# Reading a minibinder against an IclR-ED domain, edit by edit

The target here was an IclR-ED domain-containing protein from the Terrabacteria group. Domains of this family are best known as the ligand-sensing part of bacterial transcription regulators. Every structure and every outcome below was computed; nothing was measured at the bench.

Target sequence: MVELVDLVAEAVGISIPAGYDVHYVEQVDCAHPVQVRDWTGTSLPMHIVSAGLVVLAQWPDEAVDRYLSRRLERYTPDTVTSPDAVRKRLEQARTDGFIWTEEEFAEGINSVAAPLFGSGGVVVGSIHAHGPSYRFPDEAMRDVIAGQVVASAAAISSALGHGHET

Starting design, a 63-residue minibinder: SRFRRIIREIIIALAKIVIKDFKSGGKGHHSEVLLRLLLKMIKRFIEDNDDDDDDFVDIIRRR

Predicted starting complex, target first:
């Protein structure tokens, strides 16, 4: 069920939370001659990127409130910085199991992510796909791409022990 | 460190998925992405471990 991630034809990566940021641990790139930069080793505020938003969505309400009480940095005109708007996104992410961000970290980059859970249901990171906004996502494939990312996240979470508690 | 422990657990999880897929005769195409990710994460994990610098990068970035 993870086999469809290759058909995204863009970058796929893993991120882990550190404080109020997510850290891009590693990614694999597509073969396209035009592609986005490798963001491995970068840390970004959680509200800026899909990888961070899906982690933040799993935090207790009190922790989300504390995050949102801080000044929400704006990276582009499209960055969502209203606390109420971010809360709505987090609620939707909890329901859908994924979230899209479109040019919110940088112009020309779109991304989708899903959370990774360890044993005990604790969010430990995220898996994500990202690519150039002029071709990613192909709108006809938008739901398929998100489904692939969610399925990959579920497989990794199961292997991490999610749902196998003693 | 907690950060490195989580990375190690993700590496192990990816390895479990890749091995399971290989044993079931699965197509190498979709497993290739996860395998590439696994190998890159192992390489980075080994390289970071040689520096014994668990909190050091976070400290520099905060300053």
């Amino acid at each position: 069920m993870v086999e469809l991630v290759d058909l995204v034809a863009e970058a796929v990566g893993i991120s882990i939370p550190a404080g109020y940021d997510v850290h891009y641990v590693e990614q694999v790139d597509c073969a396209h001659p035009v592609q986005v930069r490798d963001w491995t080793g970068t840390s970004l505020p959680m509200h800026i990127v899909s990888a961070g938003l899906v982690v933040l969505a799993q935090w207790p309400d009190e922790a989300v409130d504390r995050y949102l009480s801080r000044r929400l940095e704006r990276y582009t005109p499209d960055t969502v910085t209203s606390p109420d708007a971010v809360r709505k996104r987090l609620e939707q992410a909890r329901t859908d199991g994924f979230i899209w961000t479109e040019e919110e970290f940088a112009e020309g980059i779109n991304s989708v992510a899903a959370p990774l859970f360890g044993s005990g249901g604790v969010v430990v990171g995220s898996i994500h796909a990202h690519g150039p906004s002029y071709r990613f996502p192909d709108e006809a494939m938008r739901d398929v791409i998100a489904g692939q990312v969610v399925a990959s996240a579920a497989a990794i979470s199961s292997a991490l022990g999610h749902g196998h508690e003693t | 460190s907690r950060f490195r422990r989580i990375i190690r657990e993700i590496i192990i999880a990816l390895a479990k998925i890749v091995i399971k897929d290989f044993k079931s005769g699965g197509k190498g195409h979709h497993s290739e992405v996860l395998l590439r990710l696994l190998l890159k994460m192992i390489k980075r994990f080994i390289e970071d471990n040689d520096d014994d610098d668990d909190d050091f990068v976070d400290i520099i970035r905060r300053r």

The starting design was modelled as three helices, with the first two doing most of the work. In helix 1, F3, I6, I7, I10, A13, L14 and I17 formed a greasy stripe against target residues I14, I16, V25, A155, I156, A159 and L160. In helix 2, V33, L37 and M41 covered V12, I14 and V28, while K40 and R44 paired with the acidic E26. Helix 3 mostly stayed back, apart from a hydrogen bond from R61 to the target's S43.

Each mutant below carried its edits on top of the running best, and replaced it only if it ranked better.

## 1. I10→Y, K16→E, E32→Q

Binder residue I10 sat against the target's I14 and I16. K16 lay along A159 and hydrogen-bonded to its backbone, and E32 had no lasting contact. This mutant underperformed the starting design in silico, so the start remained the running best. Y10 actually gained neighbors (L116, I156, L160) and a hydrogen bond to the backbone of V124. However, E16 lost the bond to A159, and I7 lost its contact with I16. Those losses may have outweighed the gains.

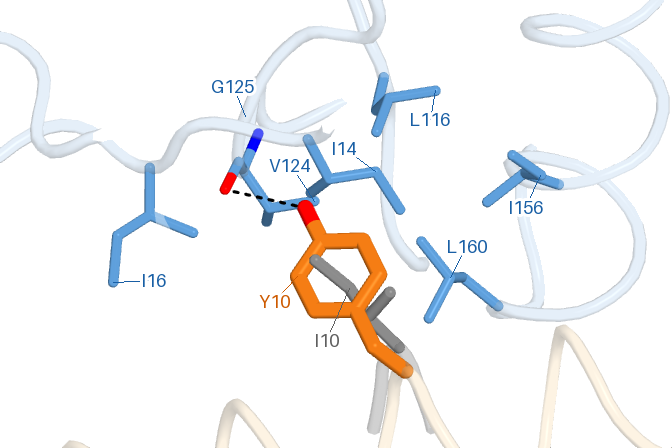
Close-up of I10→Y near target residues I14, I16, L116, V124 and L160, with the old side chain in gray, the new one in orange and the target in blue. Here and below, any dashes link polar atoms that lie close in one sampled model; the text counts only contacts that most of the models share.

## 2. F3→L, I17→W, K40→E

F3 touched the target's I16, and I17 filled a spot beside A155, I156 and A159. K40 formed a salt bridge with E26 and hydrogen-bonded to the backbone of Q27. The mutant was predicted to be very harmful and was dropped. The model gave no trustworthy placement, so there are no new contacts to read. One likely contributor is K40→E, which put a negative charge where a positive one had faced E26.

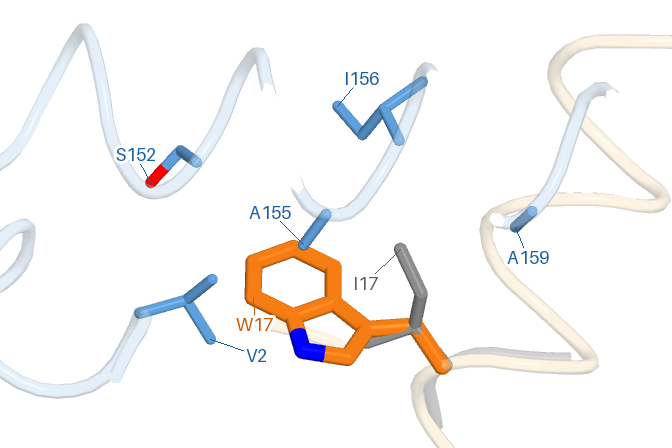
Close-up of I17→W laid onto the earlier design's pose, with target residues A155, I156 and A159.

## 3. A13→Q, H30→F, L37→N

A13 rested on the target's A159 and L160, H30 on V2 and E3, and L37 on I14, E26, Q27 and V28. The edits were expected to hurt badly, and the running best stayed put. Again the pose was too uncertain to interpret. L37→N probably mattered, since it offered a polar side chain to the hydrophobic I14 and V28, but the three edits cannot be separated.

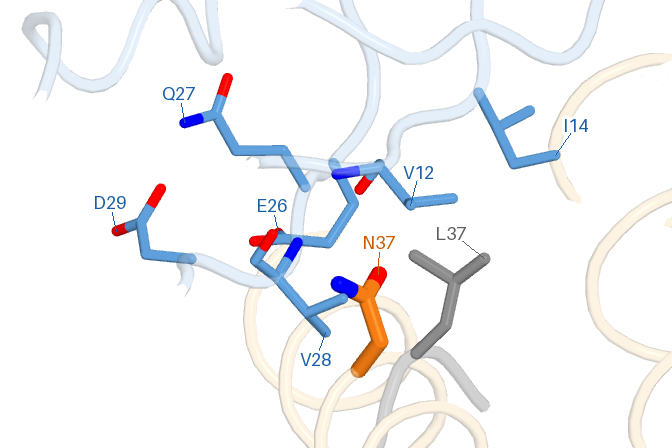
Close-up of L37→N laid onto the earlier design's pose, with target residues I14, E26, Q27 and V28.

## 4. E9→W, I17→P, L34→D

E9 only grazed the target's L160, and L34 touched nothing steadily. I17 was the well-buried one, against A155, I156 and A159. In silico this mutant fell far behind the running best, which was kept. No dependable pose emerged. Proline tends to break helices, so I17→P in the middle of helix 1 is a plausible culprit.

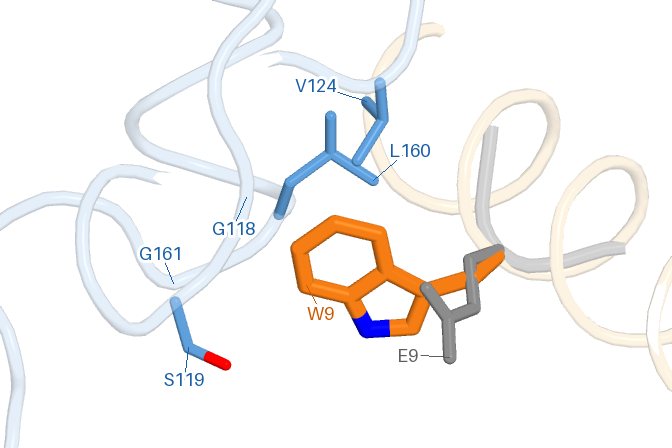
Close-up of E9→W laid onto the earlier design's pose, with target residues G118, V124 and L160.

## 5. A13→W, L14→D, R36→K

A13 met the target's A159 and L160, and its neighbor L14 met I156. R36 lay on V28 and hydrogen-bonded to the backbone of D29. The combination was predicted to be severely harmful and was not carried forward. With no reliable pose, the reason is a guess: L14→D would have set a charge against the greasy I156.

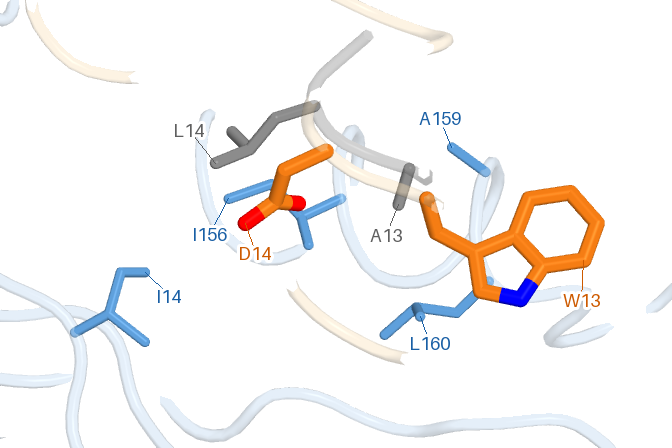
Close-up of A13→W and L14→D laid onto the earlier design's pose, with target residues I156, A159 and L160.

## 6. V33→L, L34→V, R36→L

All three edits sat in helix 2. V33 touched the target's V12, L34 had no steady partner, and R36 combined contact with V28 and a hydrogen bond to the backbone of D29. The mutant ranked worse than the running best, though it was not a collapse, and was set aside. L33 kept V12 and added V28, V34 still touched nothing, and L36 stayed on V28. What disappeared was the bond to D29, which leucine's nonpolar side chain cannot make; that may explain the drop.

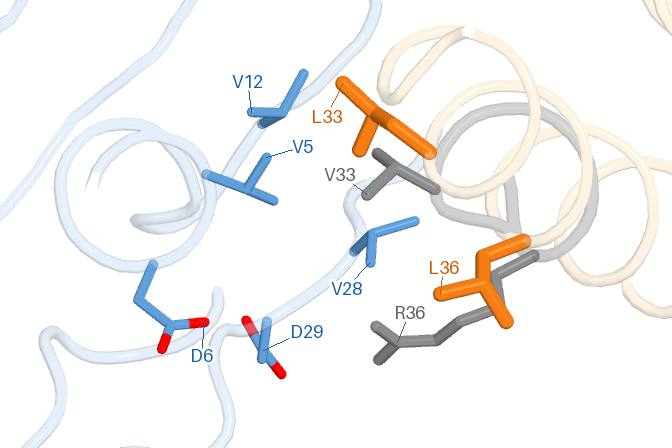
Close-up of V33→L and R36→L beside target residues V12, V28 and D29.

## 7. E9→M, A13→V, R36→Y

E9 brushed the target's L160, A13 sat on A159 and L160, and R36 held V28 and the backbone of D29. These edits were expected to hurt a great deal, leaving the running best unchanged. The predicted pose was not firm enough to list contacts, so nothing here shows which edit did the damage.

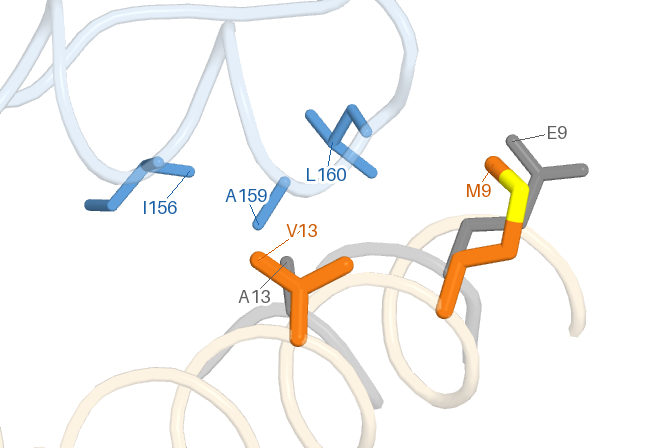
Close-up of E9→M and A13→V beside target residues I156, A159 and L160.

## 8. E9→L, L34→P, L37→F

E9 made slight contact with the target's L160, L34 made none that lasted, and L37 was packed among I14, E26, Q27 and V28. This mutant underperformed by a wide margin in silico, and the running best held. Its binding mode was left unresolved. A proline within helix 2 is the likeliest problem, because it could disturb the helix that presents L37 and K40.

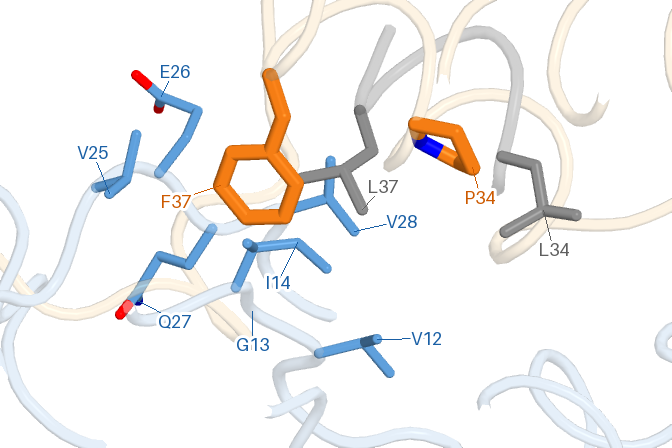
Close-up of L34→P and L37→F laid onto the earlier design's pose, with target residues V12, I14, E26 and V28.

## 9. I6→Y, R36→Y, K40→L

I6 pressed on the target's I16. R36 reached V28 and the backbone of D29, and K40 served E26 and the backbone of Q27. The prediction was strongly unfavorable, so the running best stood. No credible pose was available. Both helix 2 edits removed a positive charge, and losing K40's partnership with E26 probably cost something.

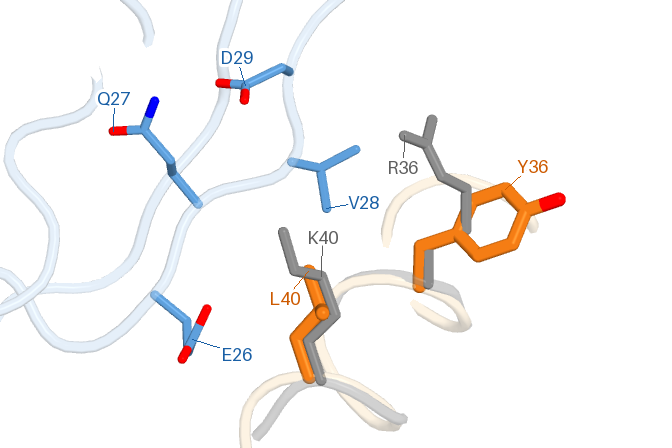
Close-up of R36→Y and K40→L beside target residues E26, Q27, V28 and D29.

## 10. E9→L, A13→S, L14→F

Here the edits all fell in helix 1. E9 hardly met the target's L160, A13 lay on A159 and L160, and L14 lay on I156. The mutant was predicted to be very harmful and went no further. The model could not place it with confidence. Phenylalanine is bulkier than leucine and may have fitted poorly beside I156, but that remains tentative.

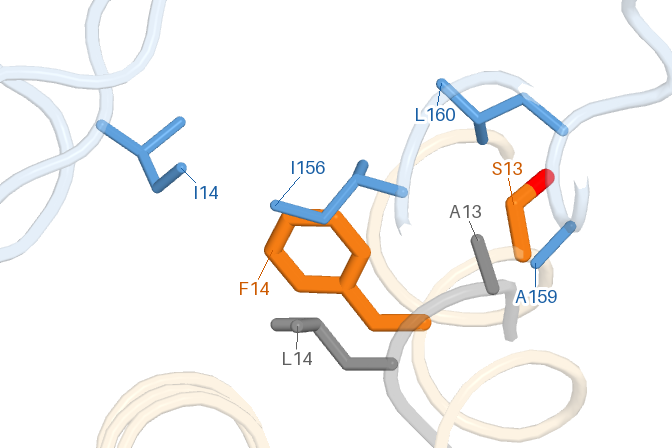
Close-up of A13→S and L14→F beside target residues I156, A159 and L160.

## 11. L14→Q, I17→W, H30→K

L14 contacted the target's I156, I17 contacted A155, I156 and A159, and H30 contacted V2 and E3. In silico the mutant trailed far behind, and the running best was retained. Its pose was not reliable. L14→Q and I17→W together changed two neighbors of I156, one to a polar side chain and one to a much larger one, so a poorer fit there seems likely.

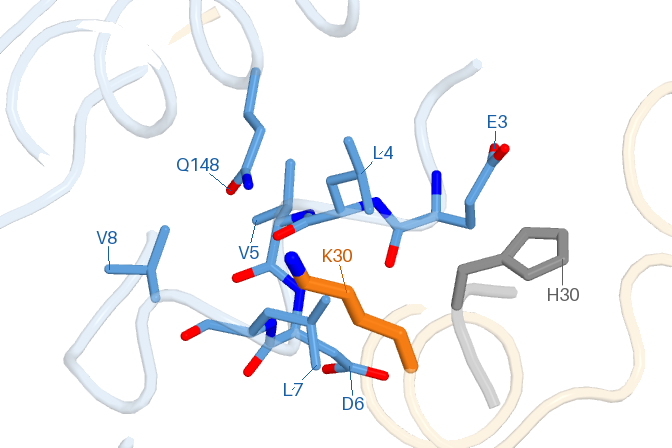
Close-up of H30→K laid onto the earlier design's pose, with target residues E3, V5, V8 and Q148.

## 12. I7→G, V33→R, L37→F

I7 bridged the target's I16 and V25, V33 covered V12, and L37 covered I14, E26, Q27 and V28. The edits were expected to hurt severely; the running best did not change. No clear pose came back. I7→G erased a hydrophobic side chain and V33→R brought a charge to V12, so lost greasy contact is a reasonable inference.

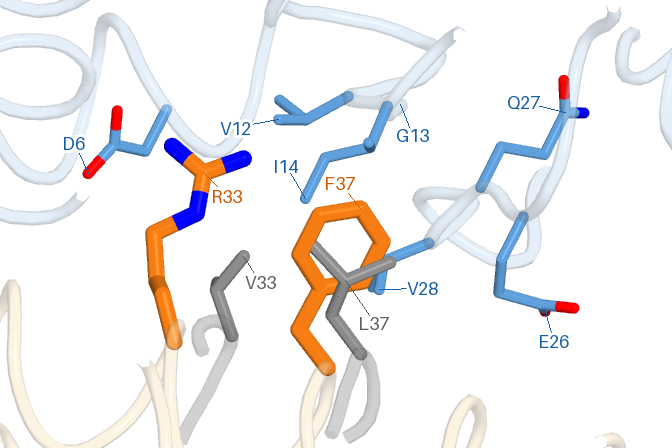
Close-up of V33→R and L37→F beside target residues V12, I14, E26 and V28.

## 13. I10→L, H29→N, K40→F

I10 sat on the target's I14 and I16, H29 on D6, and K40 on E26, with its hydrogen bond to the backbone of Q27. The mutant was predicted to be badly harmful and was discarded. Its pose was uncertain. I10→L is a mild swap, so K40→F, which deleted the charge facing E26, looks the more likely source of trouble.

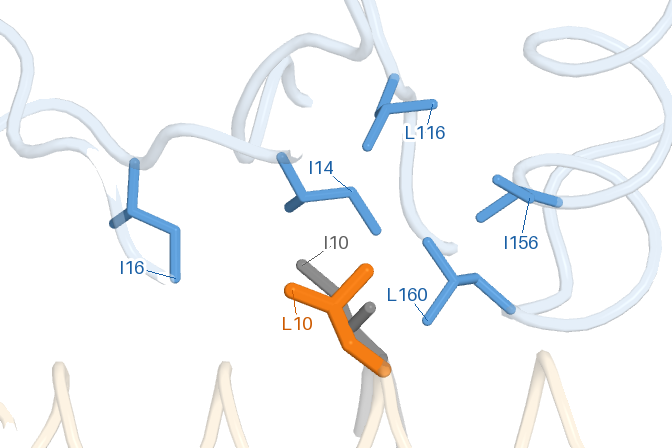
Close-up of I10→L beside target residues I14, I16, L116, I156 and L160.

## 14. E32→R, K40→E, R61→K

E32 had no steady partner, K40 paired with the target's E26, and R61 hydrogen-bonded to S43. The mutant ranked far below the running best, which stayed as it was. This time the contacts could be read. R32 just reached E3, K61 lost S43, and E40 still lay against E26, now as one negative charge beside another. That repulsion is the likeliest reason, though the loss at S43 may have added to it.

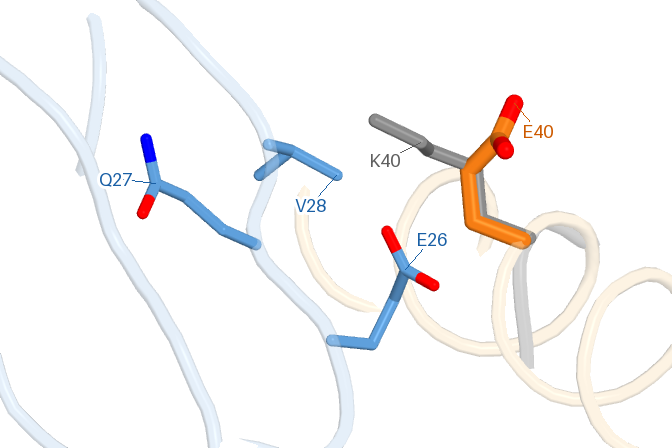
Close-up of K40→E beside target residues E26, Q27 and V28.

## 15. A13→V, I17→F, R44→F

A13 met the target's A159 and L160, and I17 met A155, I156 and A159. R44 hydrogen-bonded to the backbone of V25 and formed a salt bridge with E26. A large drop was predicted, and the running best was kept. No settled pose was found. Both helix 1 edits added bulk around A159, which may have been too much for the space.

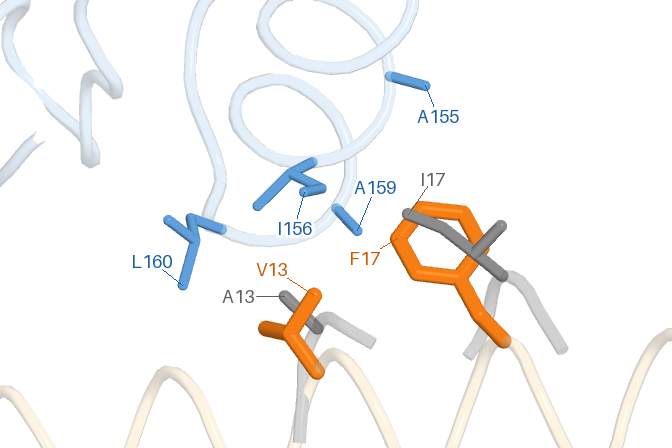
Close-up of A13→V and I17→F beside target residues A155, I156, A159 and L160.

## 16. A13→M, L37→K, K40→P

A13 rested on the target's A159 and L160, L37 sat among I14, E26, Q27 and V28, and K40 held E26 and Q27. The mutant underperformed heavily in silico and was rejected. The pose could not be trusted. K40→P probably did double harm, removing the charge and placing a helix breaker in helix 2.

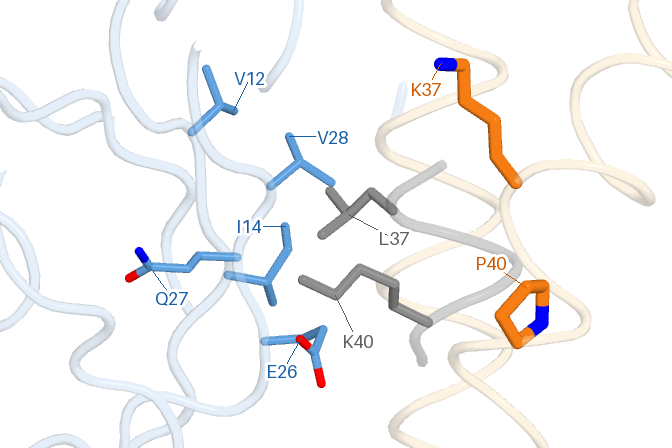
Close-up of L37→K and K40→P laid onto the earlier design's pose, with target residues I14, E26, Q27 and V28.

## 17. H30→W, L34→Y, D55→E

H30 lay against the target's V2 and E3, while L34 and D55 touched nothing steadily. This mutant outperformed the starting design in silico and became the running best. W30 moved onto V12, Q148 and S152 and hydrogen-bonded to Q148. Y34 packed against S152 and hydrogen-bonded to it. E55 remained without contact. Large aromatics that can also hydrogen-bond appear to suit this mixed patch, although the two cannot be credited separately.

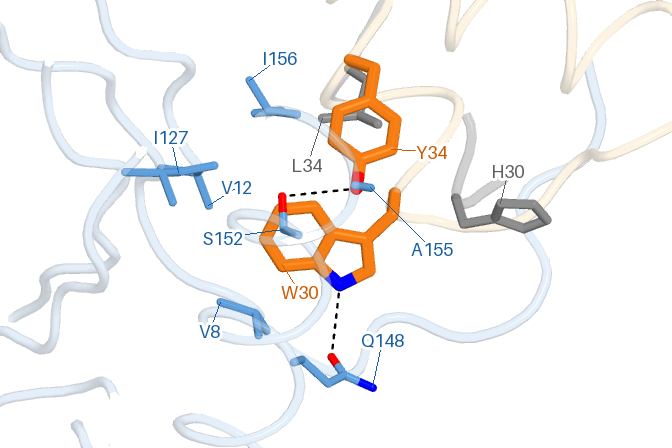
Close-up of H30→W and L34→Y beside target residues V8, V12, Q148 and S152.

## 18. F3→M, R44→L, E47→A

In the new running best, F3 touched the target's I16 and H23. R44 bonded to the backbone of V25 and paired with E26, and E47 was free of the target. The edits were predicted to be helpful, and this mutant took over as the running best. M3 kept both of F3's neighbors, L44 barely met V25 and E26, and A47 touched nothing. Elsewhere, R2 gained a hydrogen bond to the backbone of P17, and V33 reached V28. Those gains may have offset the lost salt bridge, but the contacts do not fully explain the result.

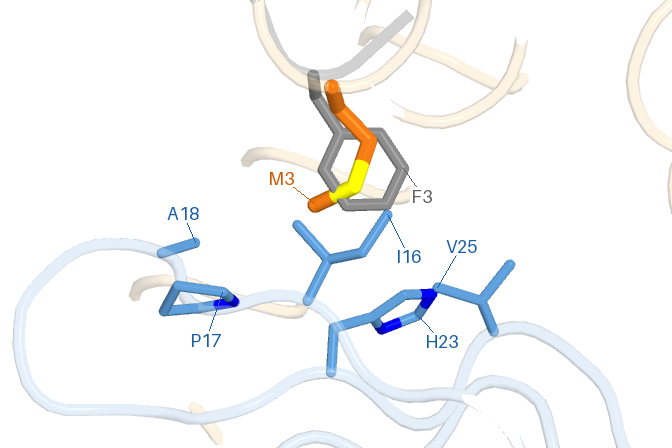
Close-up of F3→M beside target residues I16, P17, H23 and V25.

## 19. Y34→V, D58→N, R63→I

Y34 packed against the target's S152 and hydrogen-bonded to it; D58 and R63 had no steady contact. The mutant was expected to hurt greatly, so the running best survived. V34 touched nothing, and N58 and I63 were equally idle. L44 gained E26, but R2 lost P17 and W30 lost V8. Losing the tyrosine's polar contact with S152 is the most likely cause, as the other two edits never met the target.

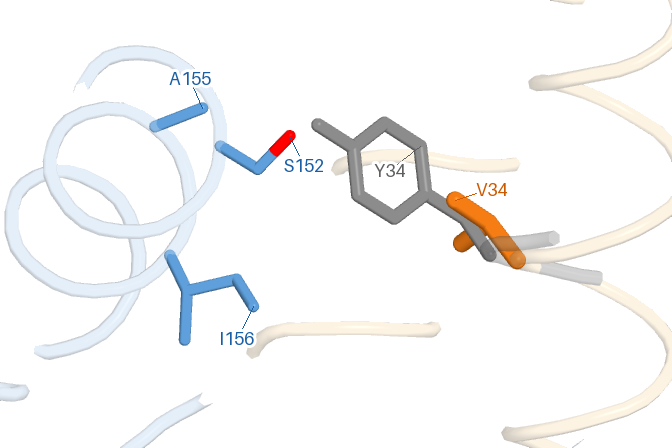
Close-up of Y34→V beside target residues S152, A155 and I156.

## The final design

The overall best was mutant 18, which ranked far better than the start.

Final design: SRMRRIIREIIIALAKIVIKDFKSGGKGHWSEVYLRLLLKMIKLFIADNDDDDDEFVDIIRRR

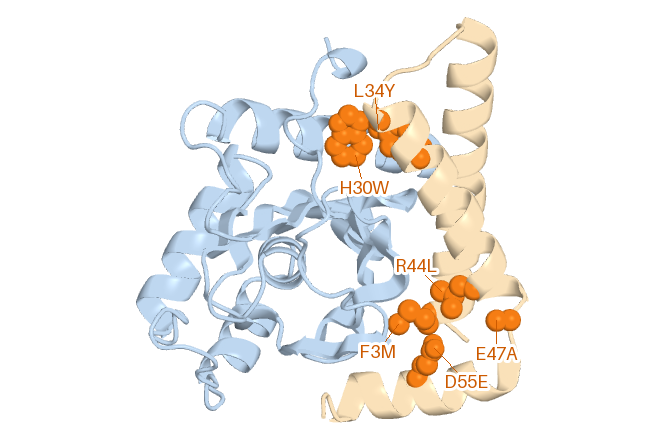
The whole final complex, with the target in pale blue, the binder in pale orange and the side chains that differ from the start as orange spheres.

## What this target wants from a binder

The predictions favor a hydrophobic stripe on helix 1. I6, I7 and I10 cover the target's I14, I16 and V25, while A13, L14 and I17 cover A155, I156, A159 and L160. Every replacement tried at A13, L14 and I17 came in a losing mutant, whether larger, polar, charged or proline. Keeping them small or aliphatic, as they are, is the safer choice, though no edit there was tested alone. At position 3, methionine kept the contacts with I16 and H23 in a winning mutant.

On helix 2, L37 should stay a leucine against I14 and V28: asparagine, lysine and phenylalanine all appeared in mutants that fell far behind. K40 is best left as lysine, near E26 and bonded to the backbone of Q27. Glutamate there is the clearest thing to avoid, and leucine, phenylalanine and proline fared no better in company. R36, which bonds to the backbone of D29, also lost in every mutant that changed it. R44 was more forgiving, since leucine there was part of a winner even though it gave up a salt bridge with E26.

The patch around V12, Q148 and S152 favors aromatics with a polar group: tryptophan at 30 and tyrosine at 34. The case for Y34 is the stronger one, because changing it to valine was accompanied only by edits away from the interface. Phenylalanine or lysine at 30, and proline or aspartate at 34, appeared only in losing mutants. Most of these lessons rest on edits made three at a time, so they are best treated as leads for single-edit tests.